User: This minibinder covers a patch of helices and loops on a Zn-dependent hydrolase from Absicoccus, where nonpolar side chains lie among polar and acidic ones.

Target: MKDNSISFRWWGHSCFQVTYQDYSIVFDPYQMGSVPGYPPLHLIANEVHCSHDHADHNGVSQVQIQPGTNPWQMQYIDTFHDHHQGAHRGKNIVTVLSADGYRIAHLGDLGCISTINALNDCDVWMIPVGGYYTISALEAKAMIDMYQPKVVLPMHARFGQKGYAEIAPINDFLTECSHVKVVDSVYTYTKDSPSETILFDKSV

Starting binder: MEQLRRFFEEKFGEAALEHYLRRAIRASGGGRSISPEAFSRLANAAFDFFLAMYIQEHPLTLSIEEVKRQFLEIFAEYVRRHR

Structure prediction before any mutation:
């Protein structure tokens, strides 16, 4: 195994495809038509993980599964999709991937800010920032400042006209960031990568 | 103060504080103590995080300035006890 880079492909909303050593995991694919402005998905991956069972995060049928050897140690943390112990929007799973000194986290639709020890020492966070249904931009900033992930991939926000009208535009979060790198749809991470926030400019 | 202290102890736990303290010590250049700059950065980040958690469960009956003042007293005391 010679390629120690991790590829993050953003397919929209909270859907990331994370590829390492030819093994890819799709997180939170949205169902066709569930999120305004995003096209149907047609993905191939080794695994699909959903943070919870909502239409904008559980479009599993759009992902064709291929066999492969998982290089990751997986850790799942039960959290809430609201600040009412899940009474209103249910539960949310935070997933942490660990391998070869890398720690990568997909926070799903984290609904309240809380102490989550598994999020310490992470290289990359895929974190919701849109508010309303999830933690807000300011709450996300507070978590980022406390846990100090090296790279931040904001998600579950309105990107132009794409996304729910009720959630905040991505710029509300970006104004809290000191270093923003714009990429089209893929970000590649290595241990030498600088600390930054990645804005995905998906024009499709 | 008593409500804030109880919430702090409930939410930050000993393991979380130890982790954050170790990180601040590393940022201080490898000494045995926290530099004033590293402590200030940790305290400010910890306060923002604390406040965000606190308002999820409790209404604010004090100004943010007064909450921060009380938090910093609690935080400093806790840091002293654990280092």
């Amino acid at each position: 195994m010679k390629d120690n880079s991790i590829s993050f492909r953003w397919w929209g909303h909270s859907c990331f495809q994370v590829t390492y050593q030819d093994y890819s995991i799709v997180f939170d694919p949205y169902q066709m038509g569930s999120v305004p402005g995003y096209p149907p998905l047609h993905l191939i991956a080794n695994e699909v993980h959903c943070s919870h069972d909502h239409a904008d995060h559980n479009g599993v049928s759009q992902v064709q599964i291929q066999p492969g050897t998982n290089p990751w140690q997986m850790q799942y943390i039960d959290t809430f999709h609201d600040h009412h112990q899940g009474a209103h929007r249910g539960k949310n799973i935070v997933t942490v991937l660990s391998a070869d000194g890398y720690r990568i986290a997909h926070l799903g639709d984290l609904g309240c800010i809380s102490t989550i020890n598994a999020l310490n020492d992470c290289d990359v966070w895929m974190i919701p920032v849109g508010g309303y249904y999830t933690i807000s931009a300011l709450e996300a900033k507070a978590m980022i400042d406390m846990y100090q992930p090296k790279v931040v991939l904001p998600m579950h926000a309105r990107f132009g006209q794409k996304g729910y009208a009720e959630i905040a535009p991505i710029n509300d979060f970006l104004t809290e960031c000191s270093h923003v790198k714009v990429v089209d749809s893929v970000y590649t991470y290595t241990k030498d990568s600088p600390s930054e926030t990645i804005l995905f400019d998906k024009s499709v | 103060m008593e409500q804030l202290r109880r919430f702090f102890e409930e939410k930050f736990g000993e393991a979380a504080l130890e982790h954050y303290l170790r990180r601040a010590i590393r940022a201080s250049g490898g000494g045995r103590s926290i530099s004033p700059e590293a402590f200030s950065r940790l305290a400010n980040a910890a306060f923002d995080f604390f406040l965000a958690m606190y308002i999820q469960e409790h209404p604010l009956t004090l100004s943010i300035e007064e909450v921060k003042r009380q938090f910093l007293e609690i935080f400093a005391e806790y840091v002293r006890r654990h280092r």

Expert: Every structure and binding effect discussed here is computed rather than measured. Residues we name from His83 upward are the target's, and lower numbers are the binder's. Each round modifies the incumbent, the best design so far, and is compared with it.

User: Binder His19 and Tyr20, in helix 2, touch target Asn120 and Met146 respectively. Gln56, in helix 3, rests against His83, Cys112 and Ile113 and hydrogen-bonds to the Ile113 backbone. Do H19R, Y20M and Q56L compromise recognition?

Expert: Yes, predicted recognition suffers badly, and no reliable pose emerges. Leucine cannot make glutamine's side-chain hydrogen bond, which may contribute.

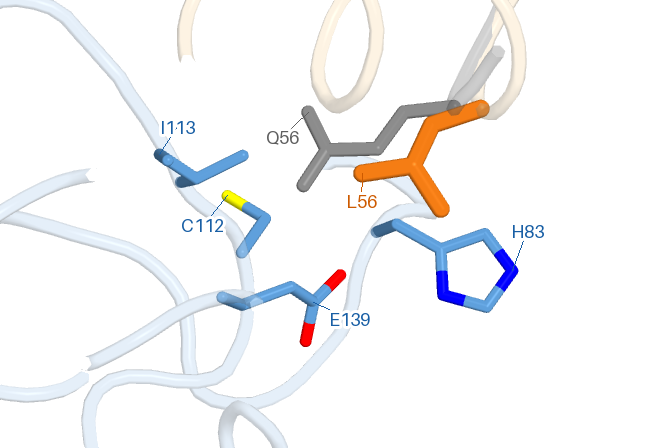
Q56L near His83, Cys112, Ile113 and Glu139, with the old side chain gray, the new one orange and target residues blue. Dashes in these pictures mark polar contacts in a single prediction; a bond that most other predictions lack is treated as absent in the text.

User: Tyr20 and helix 3's Ala46 both touch target Met146. Do Y20F and A46I leave the target bound more firmly?

Expert: No, about as firmly in the prediction, so the starting design stays. Both new residues touch Met146, and Phe20 also reaches Tyr147. Elsewhere, Phe12 meets Thr115 and His19 hydrogen-bonds to Asp121, but the added contacts bring no clear benefit.

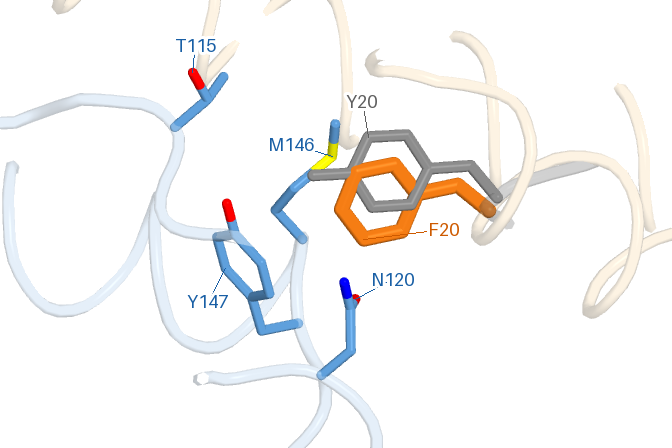
Y20F beside target Met146 and Tyr147.

User: His19 touches target Asn120, while in helix 3 Ala45 meets Asp145 and Met53 covers Ile113 and Ser114. How does the H19S, A45Y, M53D variant fare?

Expert: It is predicted to fare far worse, with no dependable placement. Aspartate may be costly against nonpolar Ile113, or tyrosine too bulky for alanine's spot.

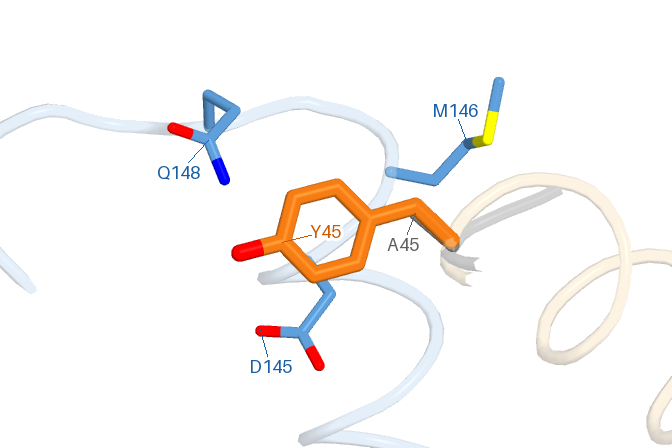
A45Y near target Asp145, Met146 and Gln148.

User: Helix 2's Ala16 grazes target Asn117, and Gln56 bonds to Ile113. Helix 3's Phe49 nestles among Ile113, Thr115, Met143, Met146 and Tyr147. After A16T, F49D and Q56K, how well does the binder bind?

Expert: Much less well, by prediction, and its position is uncertain. Putting aspartate's charge into that largely hydrophobic cluster is a plausible cause.

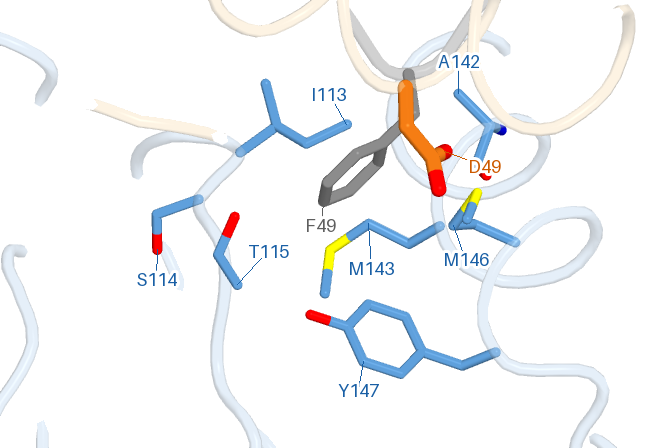
F49D among target Ile113, Met143, Met146 and Tyr147.

User: Helix 1's Lys11 makes a backbone hydrogen bond to target Thr115. Helix 2's Arg23 bonds to the Met146 and Tyr147 backbones and touches Gln148, and helix 3's Leu42 brushes Met146. Could K11L, R23K and L42S boost binding?

Expert: No, predicted binding falls sharply, leaving no trustworthy contacts. Lysine may not reproduce arginine's multiple hydrogen bonds, and serine offers Met146 little nonpolar surface.

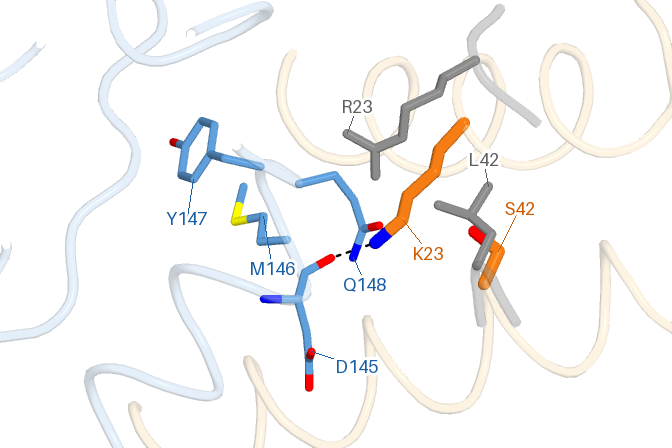
R23K and L42S near target Met146, Tyr147 and Gln148.

User: Phe49 and Gln56 both lie against target Ile113. Do F49M and Q56R compromise recognition?

Expert: Yes, severely in the model, which settles on no clear pose. Flexible methionine may pack less well, or arginine may overshoot glutamine's backbone partner.

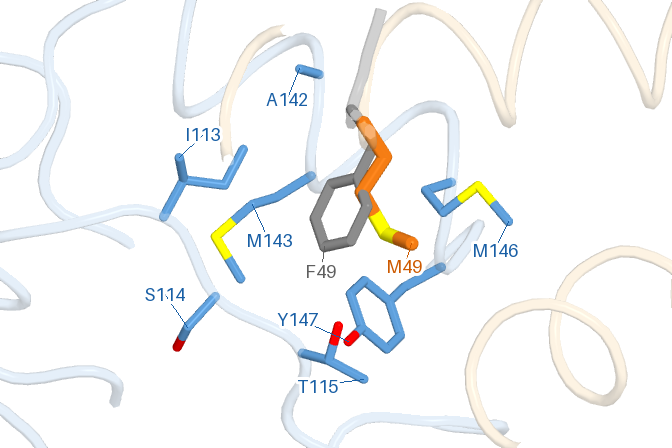
F49M among target Ile113, Met143, Met146 and Tyr147.

User: Ala16 skims target Asn117, Arg23 bonds to the Met146 and Tyr147 backbones, and helix 3's Ala52 touches Ile113. Is the target held more firmly with A16T, R23Q and A52L?

Expert: Yes, far more firmly by prediction, and this becomes the incumbent. Thr16 hydrogen-bonds to Asn117 and Tyr147, Gln23 bonds to Asp121, and Leu52 spans Ile113, Leu138 and Glu139. His19 gains a bond to Asp121, and Tyr20 to the Asp121 and Tyr147 backbones, while Lys11 loses its bond. Enlarging the two alanines probably fills unused space, though no single swap can take the credit.

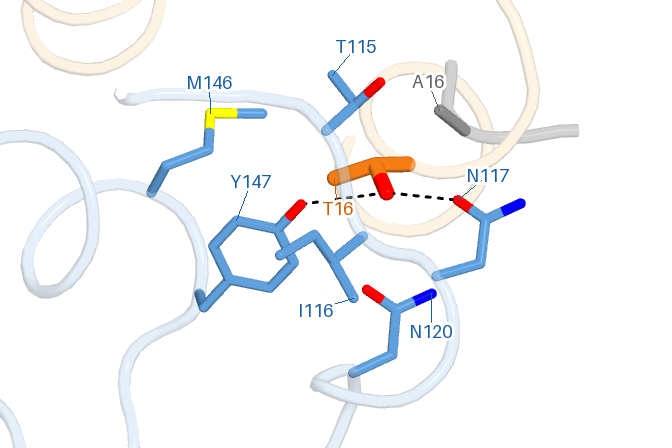
A16T beside target Asn117 and Tyr147.

User: Lys11 now only grazes target Thr115, and Phe49 still sits in the hydrophobic cluster. How do K11T and F49Y fare against the incumbent?

Expert: Far worse in the prediction, with no convincing pose. Tyrosine's hydroxyl may be buried without a partner, although K11T could also matter.

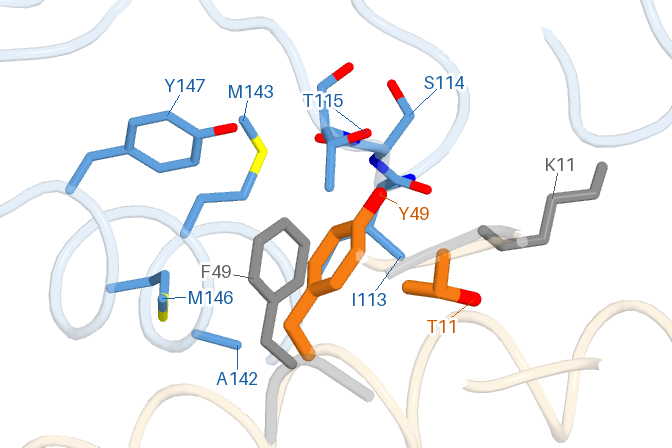
F49Y and K11T with target Ile113, Thr115, Met143 and Met146.

User: In helix 2, Ala15 brushes target Asn117 and Leu17 touches Met146. Ala45 lies against Asp145. How good is binding after A15L, L17Y and A45D?

Expert: It is expected to be much poorer, and the arrangement is unresolved. Asp45 would face another carboxylate, so repulsion is a reasonable suspect.

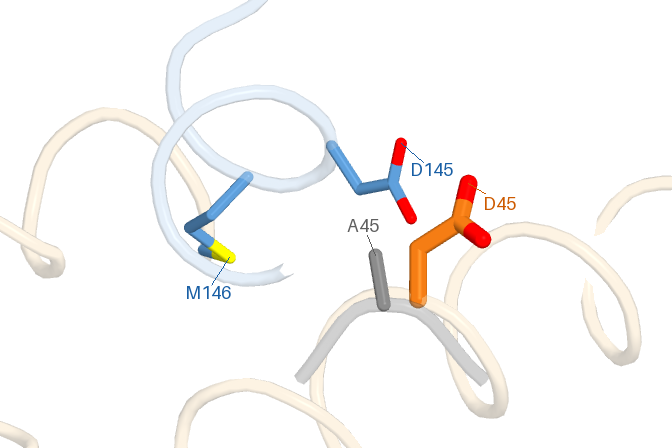
A45D beside target Asp145 and Met146.

User: Tyr20 touches target Asn120, Met146 and Tyr147 and makes its two backbone bonds, while Phe49 spans the cluster from Ile113 to Tyr147. Could Y20Q and F49L boost binding?

Expert: Yes, predicted binding improves, and both carry forward. Gln20 hydrogen-bonds to Asn120 and touches Met146, while Leu49 contacts Ile113 and Met146. Binder Phe12 and Gly13 pick up Thr115, and Arg41 bonds to Gln148. The smaller side chains touch less themselves but may let the binder settle differently.

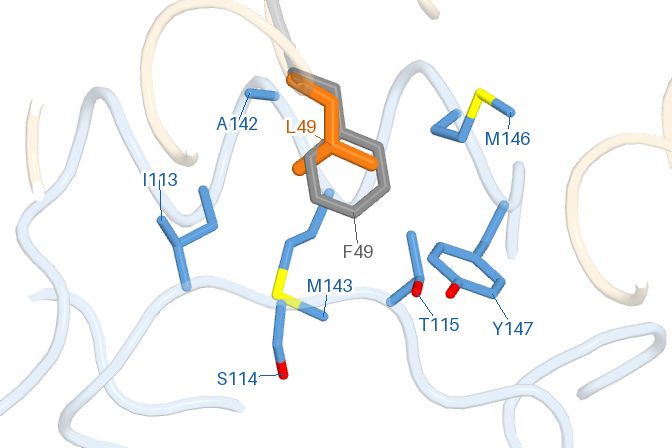
F49L among target Ile113, Met143, Met146 and Tyr147.

User: Leu42 and Ala46 lean on target Met146, and Gln56 contacts Cys112 and Ile113. Do L42K, A46R and Q56R compromise recognition?

Expert: Yes, modelled recognition drops steeply, with no credible docking. Two long, charged side chains probably suit nonpolar Met146 poorly, and Arg56 may add to the cost.

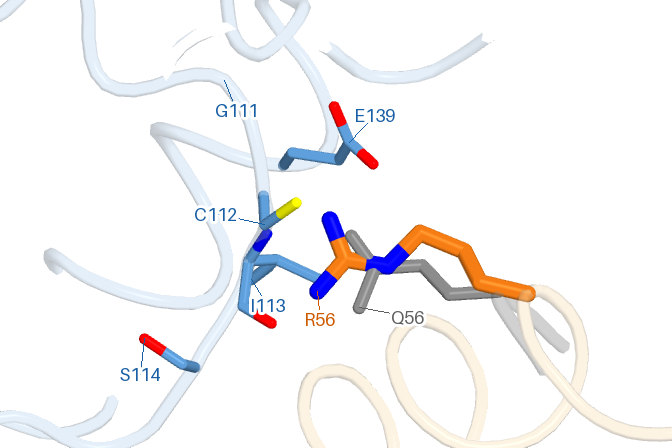
Q56R near target Cys112, Ile113 and Glu139.

User: Loop residue Glu14 has no steady target contact. His19 touches Asn120 and Asp121, and both it and Gln23 hydrogen-bond to Asp121. Do E14D, H19F and Q23R give a firmer hold?

Expert: Yes, the computed hold is firmer, making this the incumbent. Asp14 hydrogen-bonds to Thr115, Phe19 lies on Asn120 and Asp121, and Arg23 bonds to the Tyr147 and Gln148 backbones. Thr16 now touches Thr115, while Gly13 loses its bond there. The new contacts seem to outweigh the lost ones.

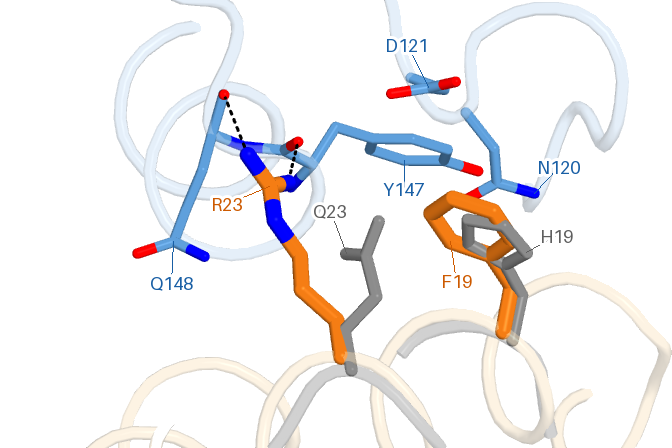
H19F and Q23R with target Asn120, Asp121, Tyr147 and Gln148.

User: Lys11 skims target Thr115, and Gln20 contacts Asn120 and Met146. Helix 3's Arg41 bonds to Gln148 and the Asp145 backbone. How does the K11G, Q20M, R41M variant fare?

Expert: Far worse, as computed, and it cannot be placed with confidence. The methionines likely forfeit those side-chain hydrogen bonds, and glycine may loosen helix 1.

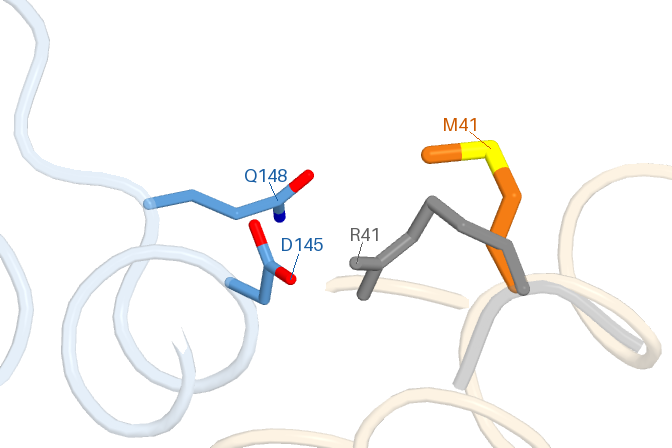
R41M beside target Asp145 and Gln148.

User: Thr16 bonds to target Asn117 and Tyr147, Phe19 covers Asn120 and Asp121, and Gln56 bonds to His83 and the Ile113 backbone. After T16A, F19N and Q56R, how well does it bind?

Expert: Much less well, the prediction says. Ala16 makes backbone bonds to Asn117 and Asn120 but lacks threonine's hydroxyl, and Asn19 touches only Asn120. Arg56 keeps His83 and forms a salt bridge with Glu139, yet leaves Cys112 and Ile113. The salt bridge apparently cannot repay the combined losses.

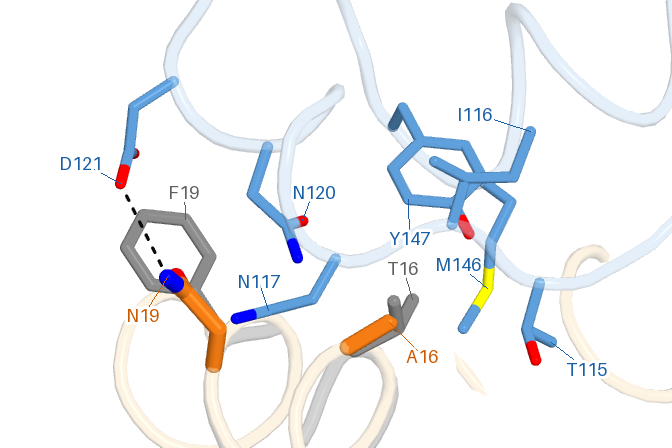
T16A and F19N near target Asn117, Asn120, Asp121 and Tyr147.

User: Asp14 bonds to target Thr115, Gln20 bonds to Asn120, and Leu42 touches Met146. Could D14H, Q20Y and L42E strengthen binding?

Expert: No, predicted binding is far weaker, with no settled pose. Earlier incumbents carry Tyr20, so suspicion falls more on a charge beside Met146 or the loss of Asp14, though tyrosine may no longer fit.

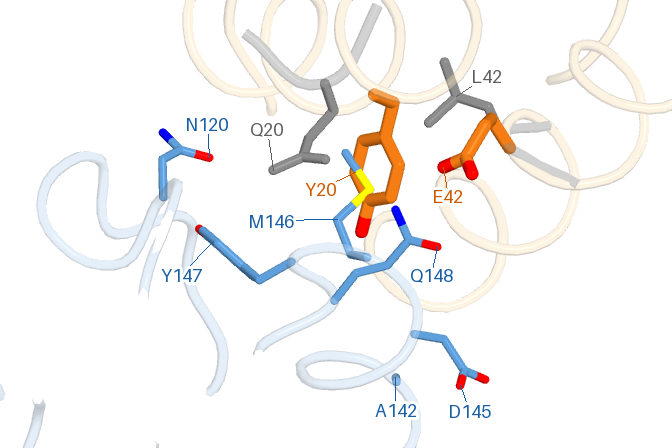
Q20Y and L42E near target Asn120, Asp145 and Met146.

User: Asp14 and Gln20 hold target Thr115 and Asn120, while Leu17 just brushes Met146. Do D14N, L17T and Q20G compromise recognition?

Expert: Yes, predicted recognition is greatly reduced, and no reliable contacts are available to explain it. Glycine removes the side chain that bonds to Asn120 and, along with threonine, may destabilize helix 2.

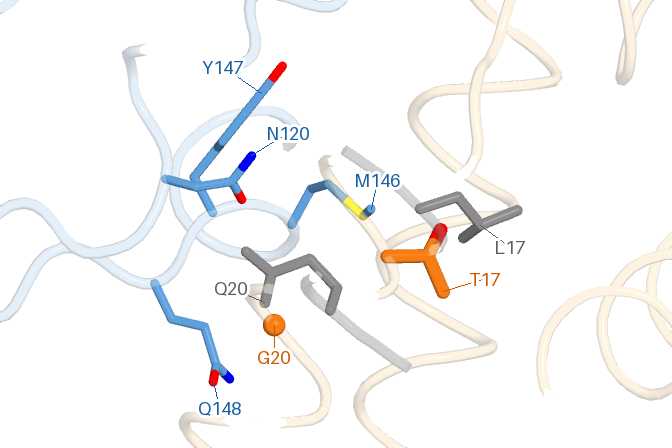
Q20G and L17T near target Asn120, Met146 and Tyr147.

User: Which design ranks best overall?

Expert: The incumbent from round twelve, predicted to bind far better than the start. It carries E14D, A16T, H19F, Y20Q, F49L and A52L, with position 23 back at arginine.

Its sequence: MEQLRRFFEEKFGDATLEFQLRRAIRASGGGRSISPEAFSRLANAAFDLFLLMYIQEHPLTLSIEEVKRQFLEIFAEYVRRHR

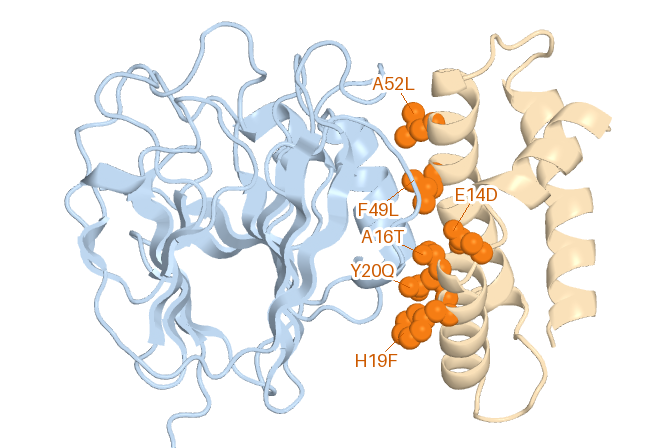
The final complex, with the target pale blue, the binder pale orange and side chains that differ from the start as orange spheres.

User: What does this target want from a binder?

Expert: The predictions favor a nonpolar helix 3 face over target Ile113, Met143 and Met146, built from binder Leu42, Ala46, Leu49 and Met53, with Leu52 reaching Glu139. Around it they favor hydrogen-bonding side chains: Asp14 to Thr115, Thr16 to Asn117 and Tyr147, Gln20 to Asn120, Arg23 and Arg41 around Gln148, and Gln56 to His83 and the Ile113 backbone. Aromatic Phe19 covers Asn120 and Asp121.

They disfavor charges on the nonpolar face, tyrosine at 49, an acidic or bulky residue at 45, and replacing Gln56. Because the swaps come in groups, each single-position preference remains an inference.